Q: The residue that catches the eye at this site is a tryptophan on a helix, with a phenylalanine right beside it. It belongs to the target, fluoroacetyl-CoA thioesterase from Planctomycetaceae, shown here perhaps as a single domain, and the binder is a nanobody.

Target sequence: MQDQQPRIGAQHSISFQVESSQAITFSQEAEISVLSTPSLIWFLEQAALQFLQPWLDEKSISVGTHVDVEHLAPTPVGATVNCTAQLIFHDGPVYRFKVEAYAGDEKIAKGLHSRRIIQTSQLVRRLQALETKSRK

Starting binder sequence: QVQLVESGGGLVQPRGSLRLSCAASGFTSPIQFMSWYRQAPGKEREMVSTISMEGNSINYSDSVKGRFTISRDNAKNTVYLHMNSLKPEDTAVYYCNAYDGLRNPWGQGTQVTVSS

In silico complex, binder last:
């Protein structure tokens, strides 16, 4: 019988080059800028998000529900970073990943990330309900 | 209505080249990334390449690195897959996918057949 789900242990990787918009500056005079933790986390999430894409129908998305990431080393603007998400657990709509990032051979991040598959219509209805409450 | 339309598939000789296009329309939110996937008969759909809207994040599967190039034209909301050095194992239906933070549409696919 054909497997309709991704396998535990399967991986997906993406790479990106660090740009100034993704950096934090320590010195205006010395122009020292490095990859920010929020941007690094964004790309780690993208690796997991993209892992799930081929398993989703058009009316479904995944949303992040948990992030626990250590940012281990600074990375300068212009460097290339590789982010990997490996599926380690899944139960129903919930998927949990081991995530890692490398600049060359140097591990610059490690952690865990969980995503939940939801129907797009459910999210839209939820947001509309929240908008109505906030106007009161 | 959100829509992705692939084009450019066809029959090609080994070591030949093709350019696939995927035109996106109907998006009201900025597209975050667009991807190419492919599916050969009897196989699972597999990632071929992904490009972010900024162009600073590009990814290729190992089987196509060095032979395929993904690019985009933001003015036309279109991505391209430039396929060079084609092999019989590249024969598949190629699908475009896009993600705008809320929607995950797929195109209907375009057939690429590498003969012999």
């Amino acid at each position: 019988m054909q497997d309709q789900q991704p396998r535990i242990g399967a991986q997906h990787s993406i790479s990106f080059q660090v740009e100034s918009s993704q950096a934090i500056t320590f010195s205006q005079e010395a122009e020292i800028s490095v990859l920010s933790t929020p941007s690094l986390i964004w790309f780690l999430e993208q690796a997991a998000l993209q892992f799930l894409q081929p398993w989703l129908d058009e009316k479904s998305i995944s949303v992040g529900t948990h992030v626990d990431v250590e940012h281990l080393a600074p990375t300068p603007v212009g460097a290339t970073v590789n982010c990997t998400a490996q599926l380690i657990f899944h139960d129903g709509p919930v998927y949990r990943f081991k995530v890692e990032a490398y600049a060359g051979d140097e591990k610059i991040a490690k952690g865990l990330h969980s995503r939940r598959i939801i129907q797009t219509s459910q999210l839209v209805r939820r947001l509309q309900a929240l908008e109505t409450k906030s106007r009161k | 209505q959100v829509q992705l339309v692939e084009s450019g598939g066809g029959l090609v000789q080994p070591r030949g080249s093709l350019r696939l296009s995927c035109a996106a329309s109907g998006f009201t939110s900025p597209i975050q990334f667009m991807s190419w996937y492919r599916q050969a008969p009897g196989k699972e759909r597999e990632m071929v390449s992904t490009i972010s809207m900024e162009g600073n994040s590009i990814n290729y599967s190992d089987s196509v690195k060095g032979r395929f190039t993904i690019s985009r034209d933001n003015a036309k909301n279109t991505v391209y897959l430039h396929m060079n050095s084609l092999k019989p194992e590249d024969t598949a239906v190629y699908y475009c996918n896009a993600y705008d933070g809320l929607r995950n549409p797929w195109g209907q696919g375009t057939q690429v057949t590498v003969s012999s």

What surrounds that tryptophan, and how does the starting binder sit there?

A: The tryptophan is W42 and its neighbour is F43. Further along the target's helices come Q46, L49, Q50 and Q53, while I14, S15 and I61 lie in strands and E58 in a loop. So the surface mixes greasy patches with polar, hydrogen-bonding ones. In the starting model, binder F33 in CDR1 lies against L49, Q50 and Q53. In CDR2, N59 touches I14, S57 hydrogen-bonds to the backbone of S15, and E54 sits near E19, another acid. In CDR3, Y99 covers L49 and I61, and N104 hydrogen-bonds to Q53. Both chains are numbered sequentially. All of this, including every effect on binding discussed below, is computed from modeled structures and has not been tested by experiment.

Q: The first candidate carries S57N and N59I, both in CDR2. For predicted binding to the target, is it an upgrade or a downgrade?

A: An upgrade, by a plain margin in the predictions, and it becomes the current lead. S57's bond to the S15 backbone goes; N57 instead hydrogen-bonds to Q22 and lies against W42 and F43. I59 keeps N59's contact with I14 and adds F43. A likely reason is that isoleucine suits this greasy patch better than asparagine, but the binder also shifts its pose, and the pair can't be credited separately.

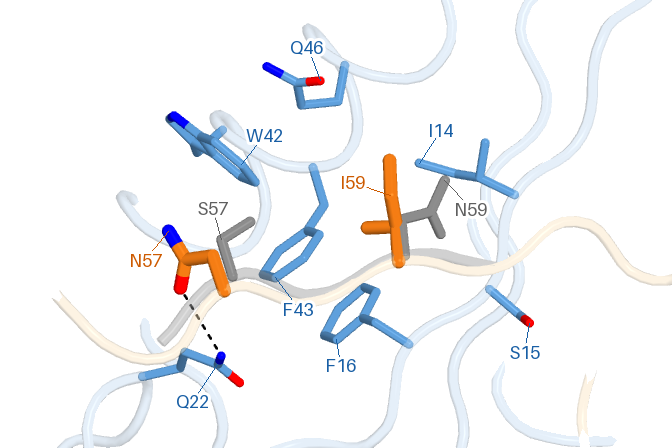
Close-up of S57N and N59I near target residues I14, Q22, W42 and F43, with the old side chains in gray, the new ones in orange and the target in blue. Each close-up shows one of several predicted models, with close polar atoms joined by dashes; the discussion ignores those that don't recur across predictions.

Q: Before I put I58D with N104D on the order sheet, tell me: does the pair, one in CDR2 and one in CDR3, hurt predicted binding?

A: Yes, predicted binding suffers badly, and the current lead stays. I58 only brushes S15, F16 and F43, whereas N104 hydrogen-bonds to Q53, sits against Q53 and E58, and pairs backbone to backbone with E58. The model finds no trustworthy arrangement for the variant, so its new contacts can't be read. One plausible cause is the negative charge D104 would bring close to E58, though D58 may share the blame.

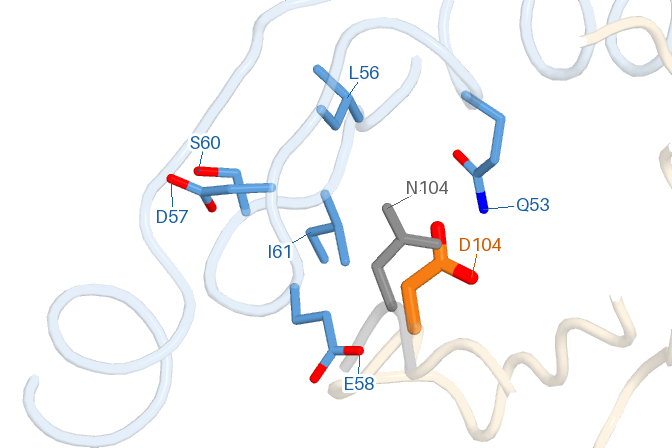
Close-up of N104D laid onto the earlier design's pose, near target residues Q53, D57 and E58.

Q: Take L102N together with N104D, both in CDR3. Does that candidate do anything to predicted binding at all?

A: Yes, it weakens it by a large margin in the predictions, so the current lead is unchanged. L102 rests on the target's L123, and N104 holds the Q53 and E58 contacts just described. Again the model can't place the variant reliably. Asparagine is a poor match for a leucine neighbour, and an acid near E58 is unfavourable; either could contribute, and nothing here separates them.

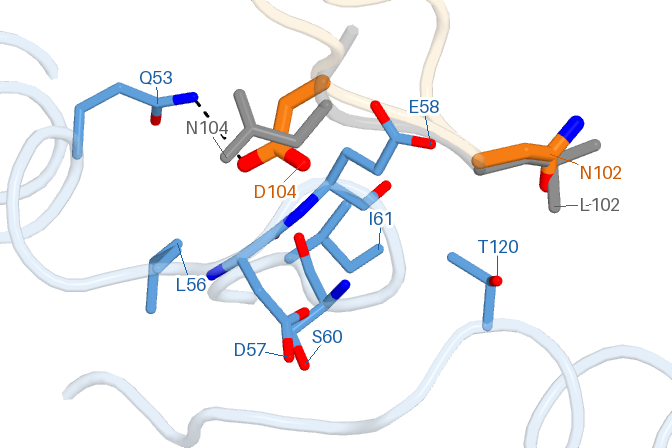
Close-up of L102N and N104D near target residues Q53, E58 and T120.

Q: I'd welcome your opinion on E54R in CDR2, which swaps a negative charge for a positive one. Does it push the predicted affinity up or down?

A: Neither direction, it seems; the prediction is about level, and the current lead is kept. E54 was near E19 in the starting model, but in the current lead it has no lasting contact with the target, and neither does R54. With nothing close by, the charge probably has little to act on.

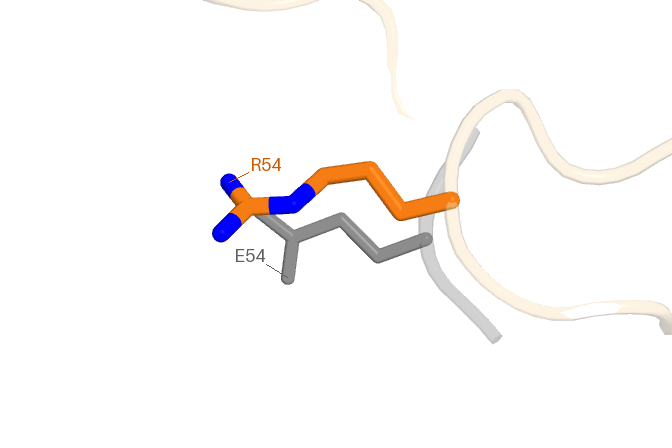
Close-up of E54R, with no target residue close enough to be drawn.

Q: I only have budget for variants predicted to improve binding. Does N97Y with R103M, both in CDR3, qualify?

A: It doesn't; predicted binding goes down, plainly though not drastically, and the current lead stays. N97 hydrogen-bonds to Q53, while Y97 merely lies against it. R103 has only glancing contacts, and M103 has none that last. Y37, a framework residue, also loses its hydrogen bond to Q50. Losing the polar link to Q53 may be part of the cost, but the two substitutions came together.

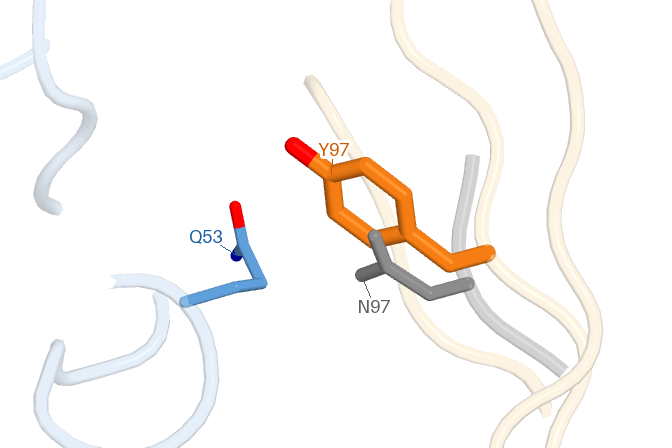
Close-up of N97Y near target residue Q53.

Q: I need a binder at least as good as the current lead. Does I59E with Y99S, in CDR2 and CDR3, clear that bar in the predictions?

A: No, it falls far short, and the current lead holds. I59 sits on I14 and F43, and Y99 covers I61. The model gives no dependable pose for the variant. A charged glutamate is badly suited to a greasy pocket, and serine is much smaller than tyrosine, so both changes could plausibly hurt; their shares are unknown.

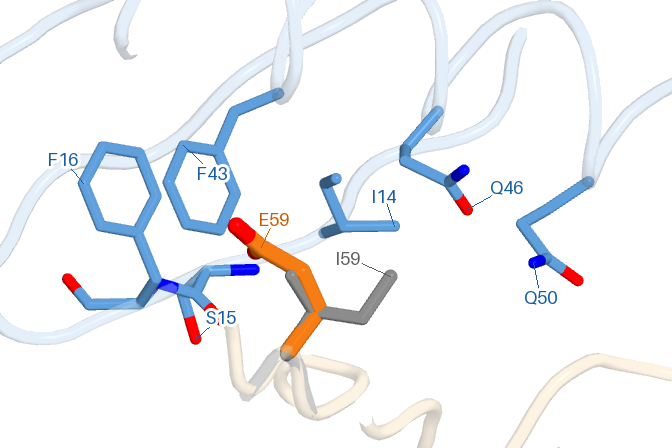
Close-up of I59E laid onto the earlier design's pose, near target residues I14, F43 and Q46.

Q: F33H, in CDR1, keeps a ring but makes it more polar. Is it a predicted upgrade or downgrade?

A: A downgrade, and a large one by prediction; the current lead remains. F33 lies against Q46 and L49, but the model can't settle on a position for the histidine variant. Since this is a single substitution, the loss belongs to it. Histidine's polarity beside L49 is a reasonable suspect.

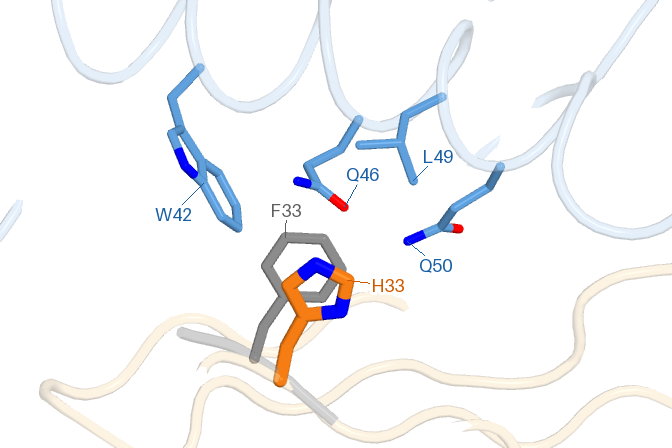
Close-up of F33H near target residues Q46, L49 and Q50.

Q: Before I order G101N, in CDR3, tell me: does giving that glycine a side chain hurt predicted binding?

A: No, it actually helps, by a plain predicted margin, and G101N is carried forward into the new current lead. Position 101 itself makes only light contact with the target before and after. The visible gains are at its neighbours: Y99 now also covers L49, and N104's side chain hydrogen-bonds to the backbones of Q53 and L56. Glycine is unusually flexible, so asparagine may steady the loop, but that is only an inference.

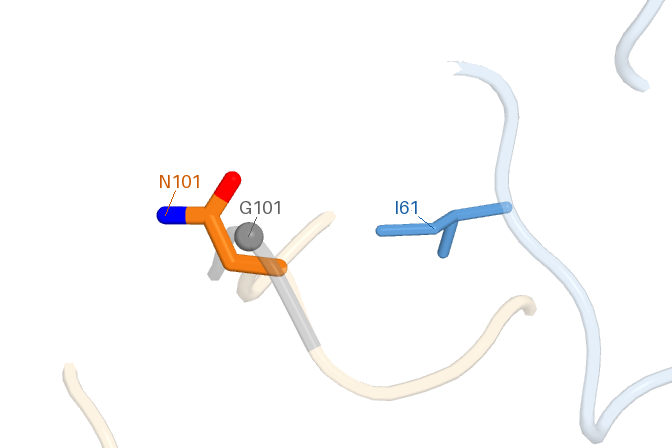
Close-up of G101N near target residue I61.

Q: Next is N57R with P105Q, in CDR2 and CDR3. Does it do anything to predicted binding?

A: Yes, it weakens it greatly, according to the predictions, so the current lead stays. R57 still lies against W42 and F43, but N57's hydrogen bond to Q22 is gone. Position 105 has a faint contact with E58 either way. Elsewhere, S35 loses its hydrogen bond to Q50. Arginine's extra bulk and charge may fit poorly here, yet these contacts don't fully explain so large a drop, and P105Q can't be ruled out.

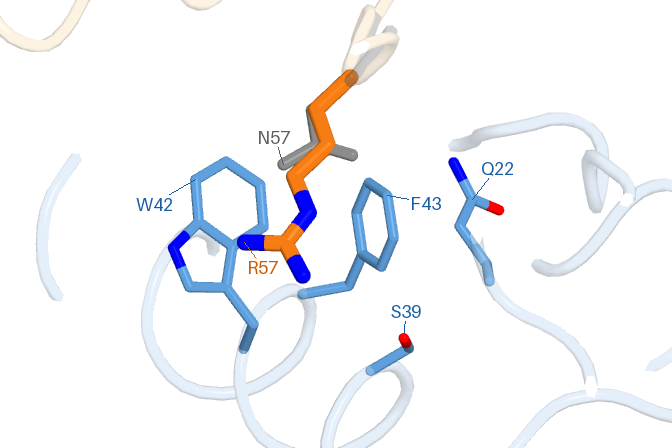
Close-up of N57R near target residues Q22, W42 and F43.

Q: Y99N, in CDR3, trades an aromatic ring for a small amide. Does it push the predicted affinity up or down?

A: Down, by a plain margin, and the current lead is kept. Y99 covers L49 and I61 and hydrogen-bonds to the backbone of S62; N99 has no lasting contact with the target. The shorter side chain probably can't replace the ring's coverage.

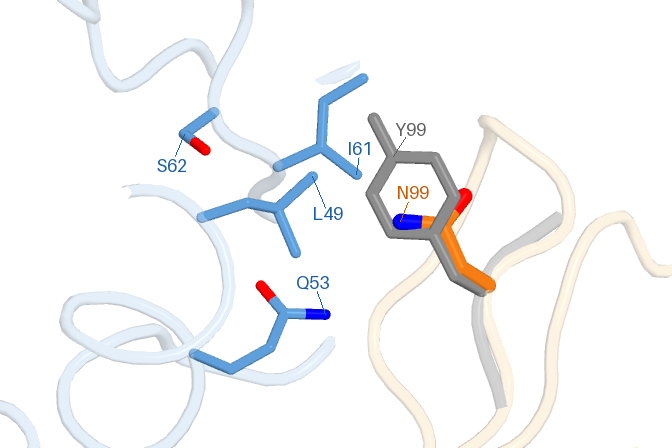
Close-up of Y99N near target residues L49, I61 and S62.

Q: Then Y99V at the same place, small but greasy. Does it qualify for a budget reserved for predicted improvements?

A: It doesn't; predicted binding goes down a long way, and the current lead stands. V99 just grazes Q53, losing L49, I61 and the bond to S62. Hydrogen bonds from S35 and Y37 to Q50 disappear too. Greasiness alone seems not to be enough: valine lacks both tyrosine's size and its hydroxyl.

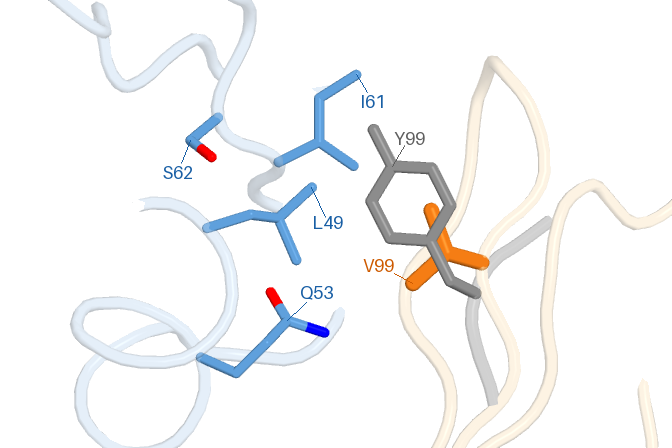
Close-up of Y99V near target residues L49, Q53, I61 and S62.

Q: Does N104L, in CDR3, at least match the current lead in the predictions?

A: No, it falls well short, and the current lead is retained. In that lead, N104 hydrogen-bonds to Q53's side chain and to the backbones of Q53 and L56, besides its contacts with E58. No credible pose emerges for L104. Leucine's side chain can't form hydrogen bonds, which probably matters at so polar a spot.

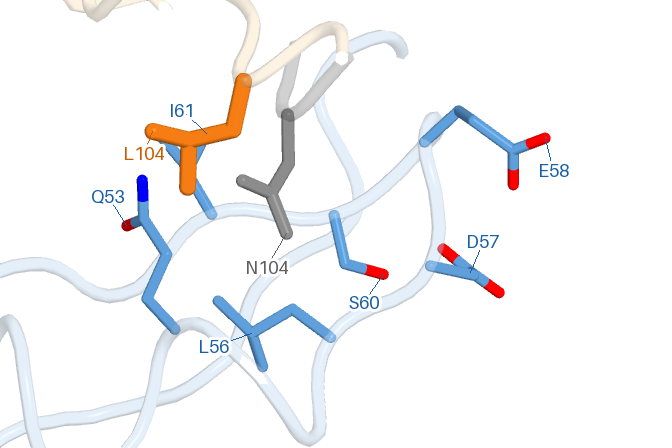
Close-up of N104L near target residues Q53, L56 and E58.

Q: M53F and I59N both fall in CDR2. Is that candidate a predicted upgrade or downgrade?

A: A downgrade, again a large one by prediction, with no change of lead. M53 has no stable contact with the target, while I59 now reaches I14, W42, F43 and Q46. The variant's pose is too uncertain to read. Putting a polar asparagine on that greasy patch is the likelier problem, but this pair alone can't prove it.

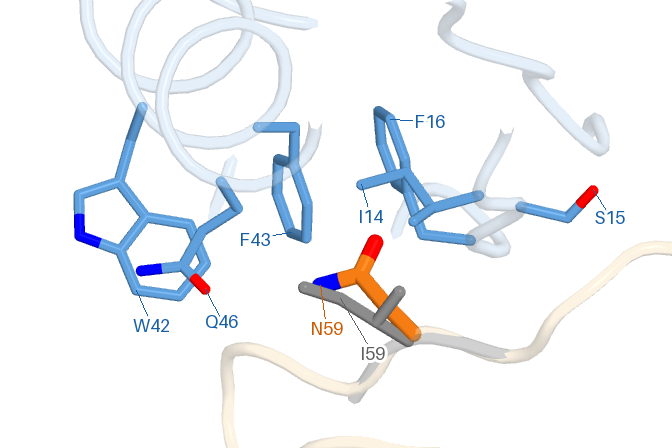
Close-up of I59N laid onto the earlier design's pose, near target residues I14, W42 and F43.

Q: I58K, in CDR2, puts a charge where a greasy side chain was. Does it hurt predicted binding?

A: No, it's predicted to help, by a plain margin, and I58K joins the current lead. The contacts say little about why: K58 grazes S15, F16 and F43 just as I58 did, and the one gain is S52 touching W42. Perhaps a long, charged side chain is comfortable at a position so loosely held by the target, but the reason remains open.

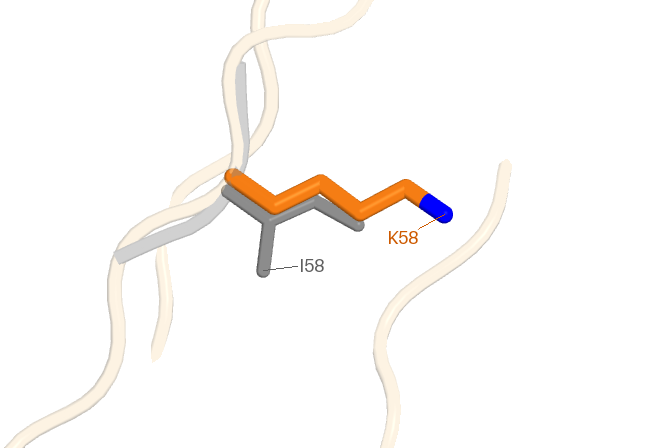
Close-up of I58K, with no target residue close enough to be drawn.

Q: Does N97T with N101H, both in CDR3, change predicted binding?

A: Yes, it weakens it plainly, in the model's estimate, so the current lead stays. T97 only skims Q53 where N97 had a hydrogen bond. H101 keeps the same light touch on I61 and T120 as N101. The lost hydrogen bond is a fair suspect, though N101H may contribute.

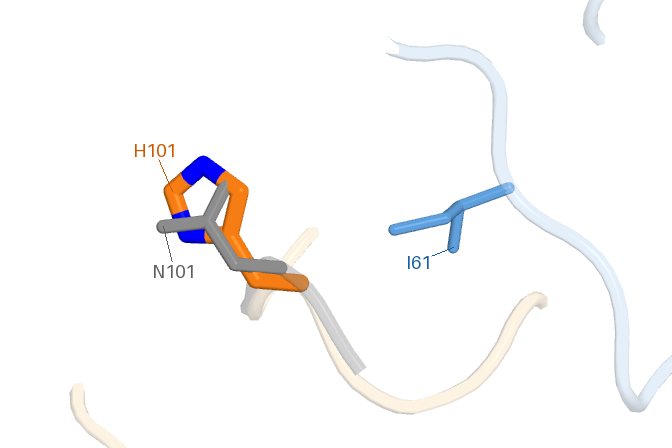
Close-up of N101H near target residue I61.

Q: Now I59N by itself. Up or down for the predicted affinity?

A: Down, and far down, leaving the current lead in place. N59 still touches I14 and gains a hydrogen bond to the S15 backbone, but it gives up W42, F43 and Q46. Hydrogen bonds from S35 and Y37 to Q50 are lost as well. With no partner substitution to confuse matters, this ties the loss to position 59, where the new polar bond evidently doesn't make up for the greasy contact in the model.

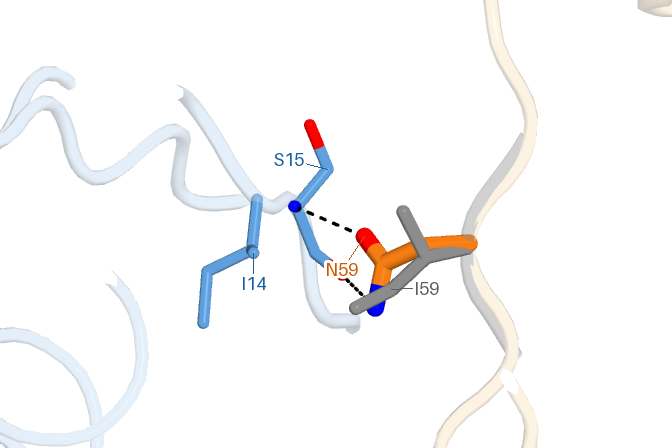
Close-up of I59N with the old binder laid onto the new pose, near target residues I14 and S15.

Q: F33Y, in CDR1, adds just a hydroxyl to the ring. Does it qualify as a predicted improvement?

A: It doesn't; predicted binding drops sharply, and the current lead is unchanged. Y33 stays against L49 but loses Q46, and S35 and Y37 lose their hydrogen bonds to Q50. The added polar group may sit badly in this contact.

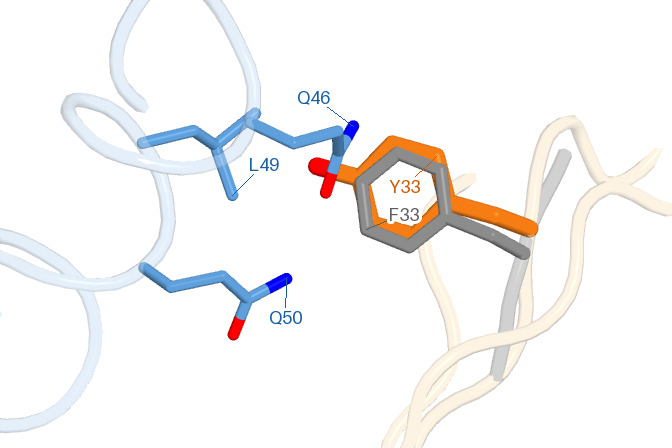
Close-up of F33Y near target residues Q46, L49 and Q50.

Q: So which design finishes as the best?

A: The one combining S57N, N59I, G101N and I58K, which is predicted to bind far better than the starting design. Its sequence: QVQLVESGGGLVQPRGSLRLSCAASGFTSPIQFMSWYRQAPGKEREMVSTISMEGNNKIYSDSVKGRFTISRDNAKNTVYLHMNSLKPEDTAVYYCNAYDNLRNPWGQGTQVTVSS

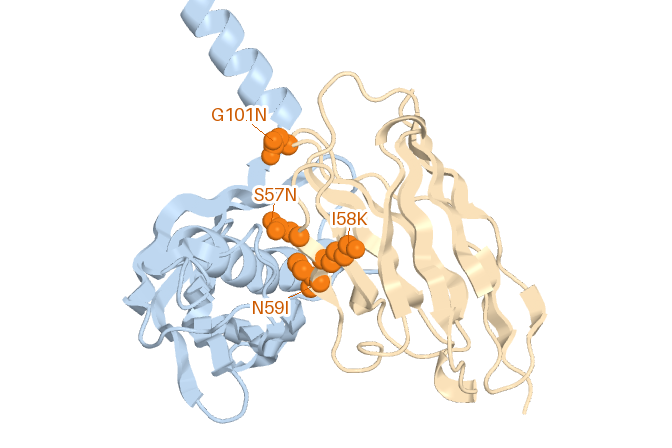
The whole final complex, with the target in pale blue, the binder in pale orange and the side chains that differ from the start as orange spheres.

Q: What does this target want from a binder?

A: The predictions favor a greasy side chain at 59, to cover I14, W42 and F43; isoleucine serves, and asparagine alone costs a great deal. At 33 they favor plain phenylalanine against Q46 and L49, since both histidine and tyrosine do much worse. Position 99 wants tyrosine, whose ring covers L49 and I61 and whose side chain bonds to the S62 backbone; asparagine and valine both lose.

Position 104 calls for asparagine, which links to Q53, L56 and E58. Leucine fails there on its own, and aspartate appears only in failing pairs, so avoiding an acid near E58 is sensible but less certain. Asparagine at 97, bonded to Q53, also looks worth keeping, though both replacements came with partners. So does asparagine at 57, near Q22, W42 and F43, with the same caution.

Around the edges, asparagine at 101 and lysine at 58 are predicted to help for reasons the contacts leave unclear, and charge at 54 hardly matters. Above all, avoid polar or charged side chains on the greasy patch at 59, and avoid giving up the hydrogen bonds to Q53.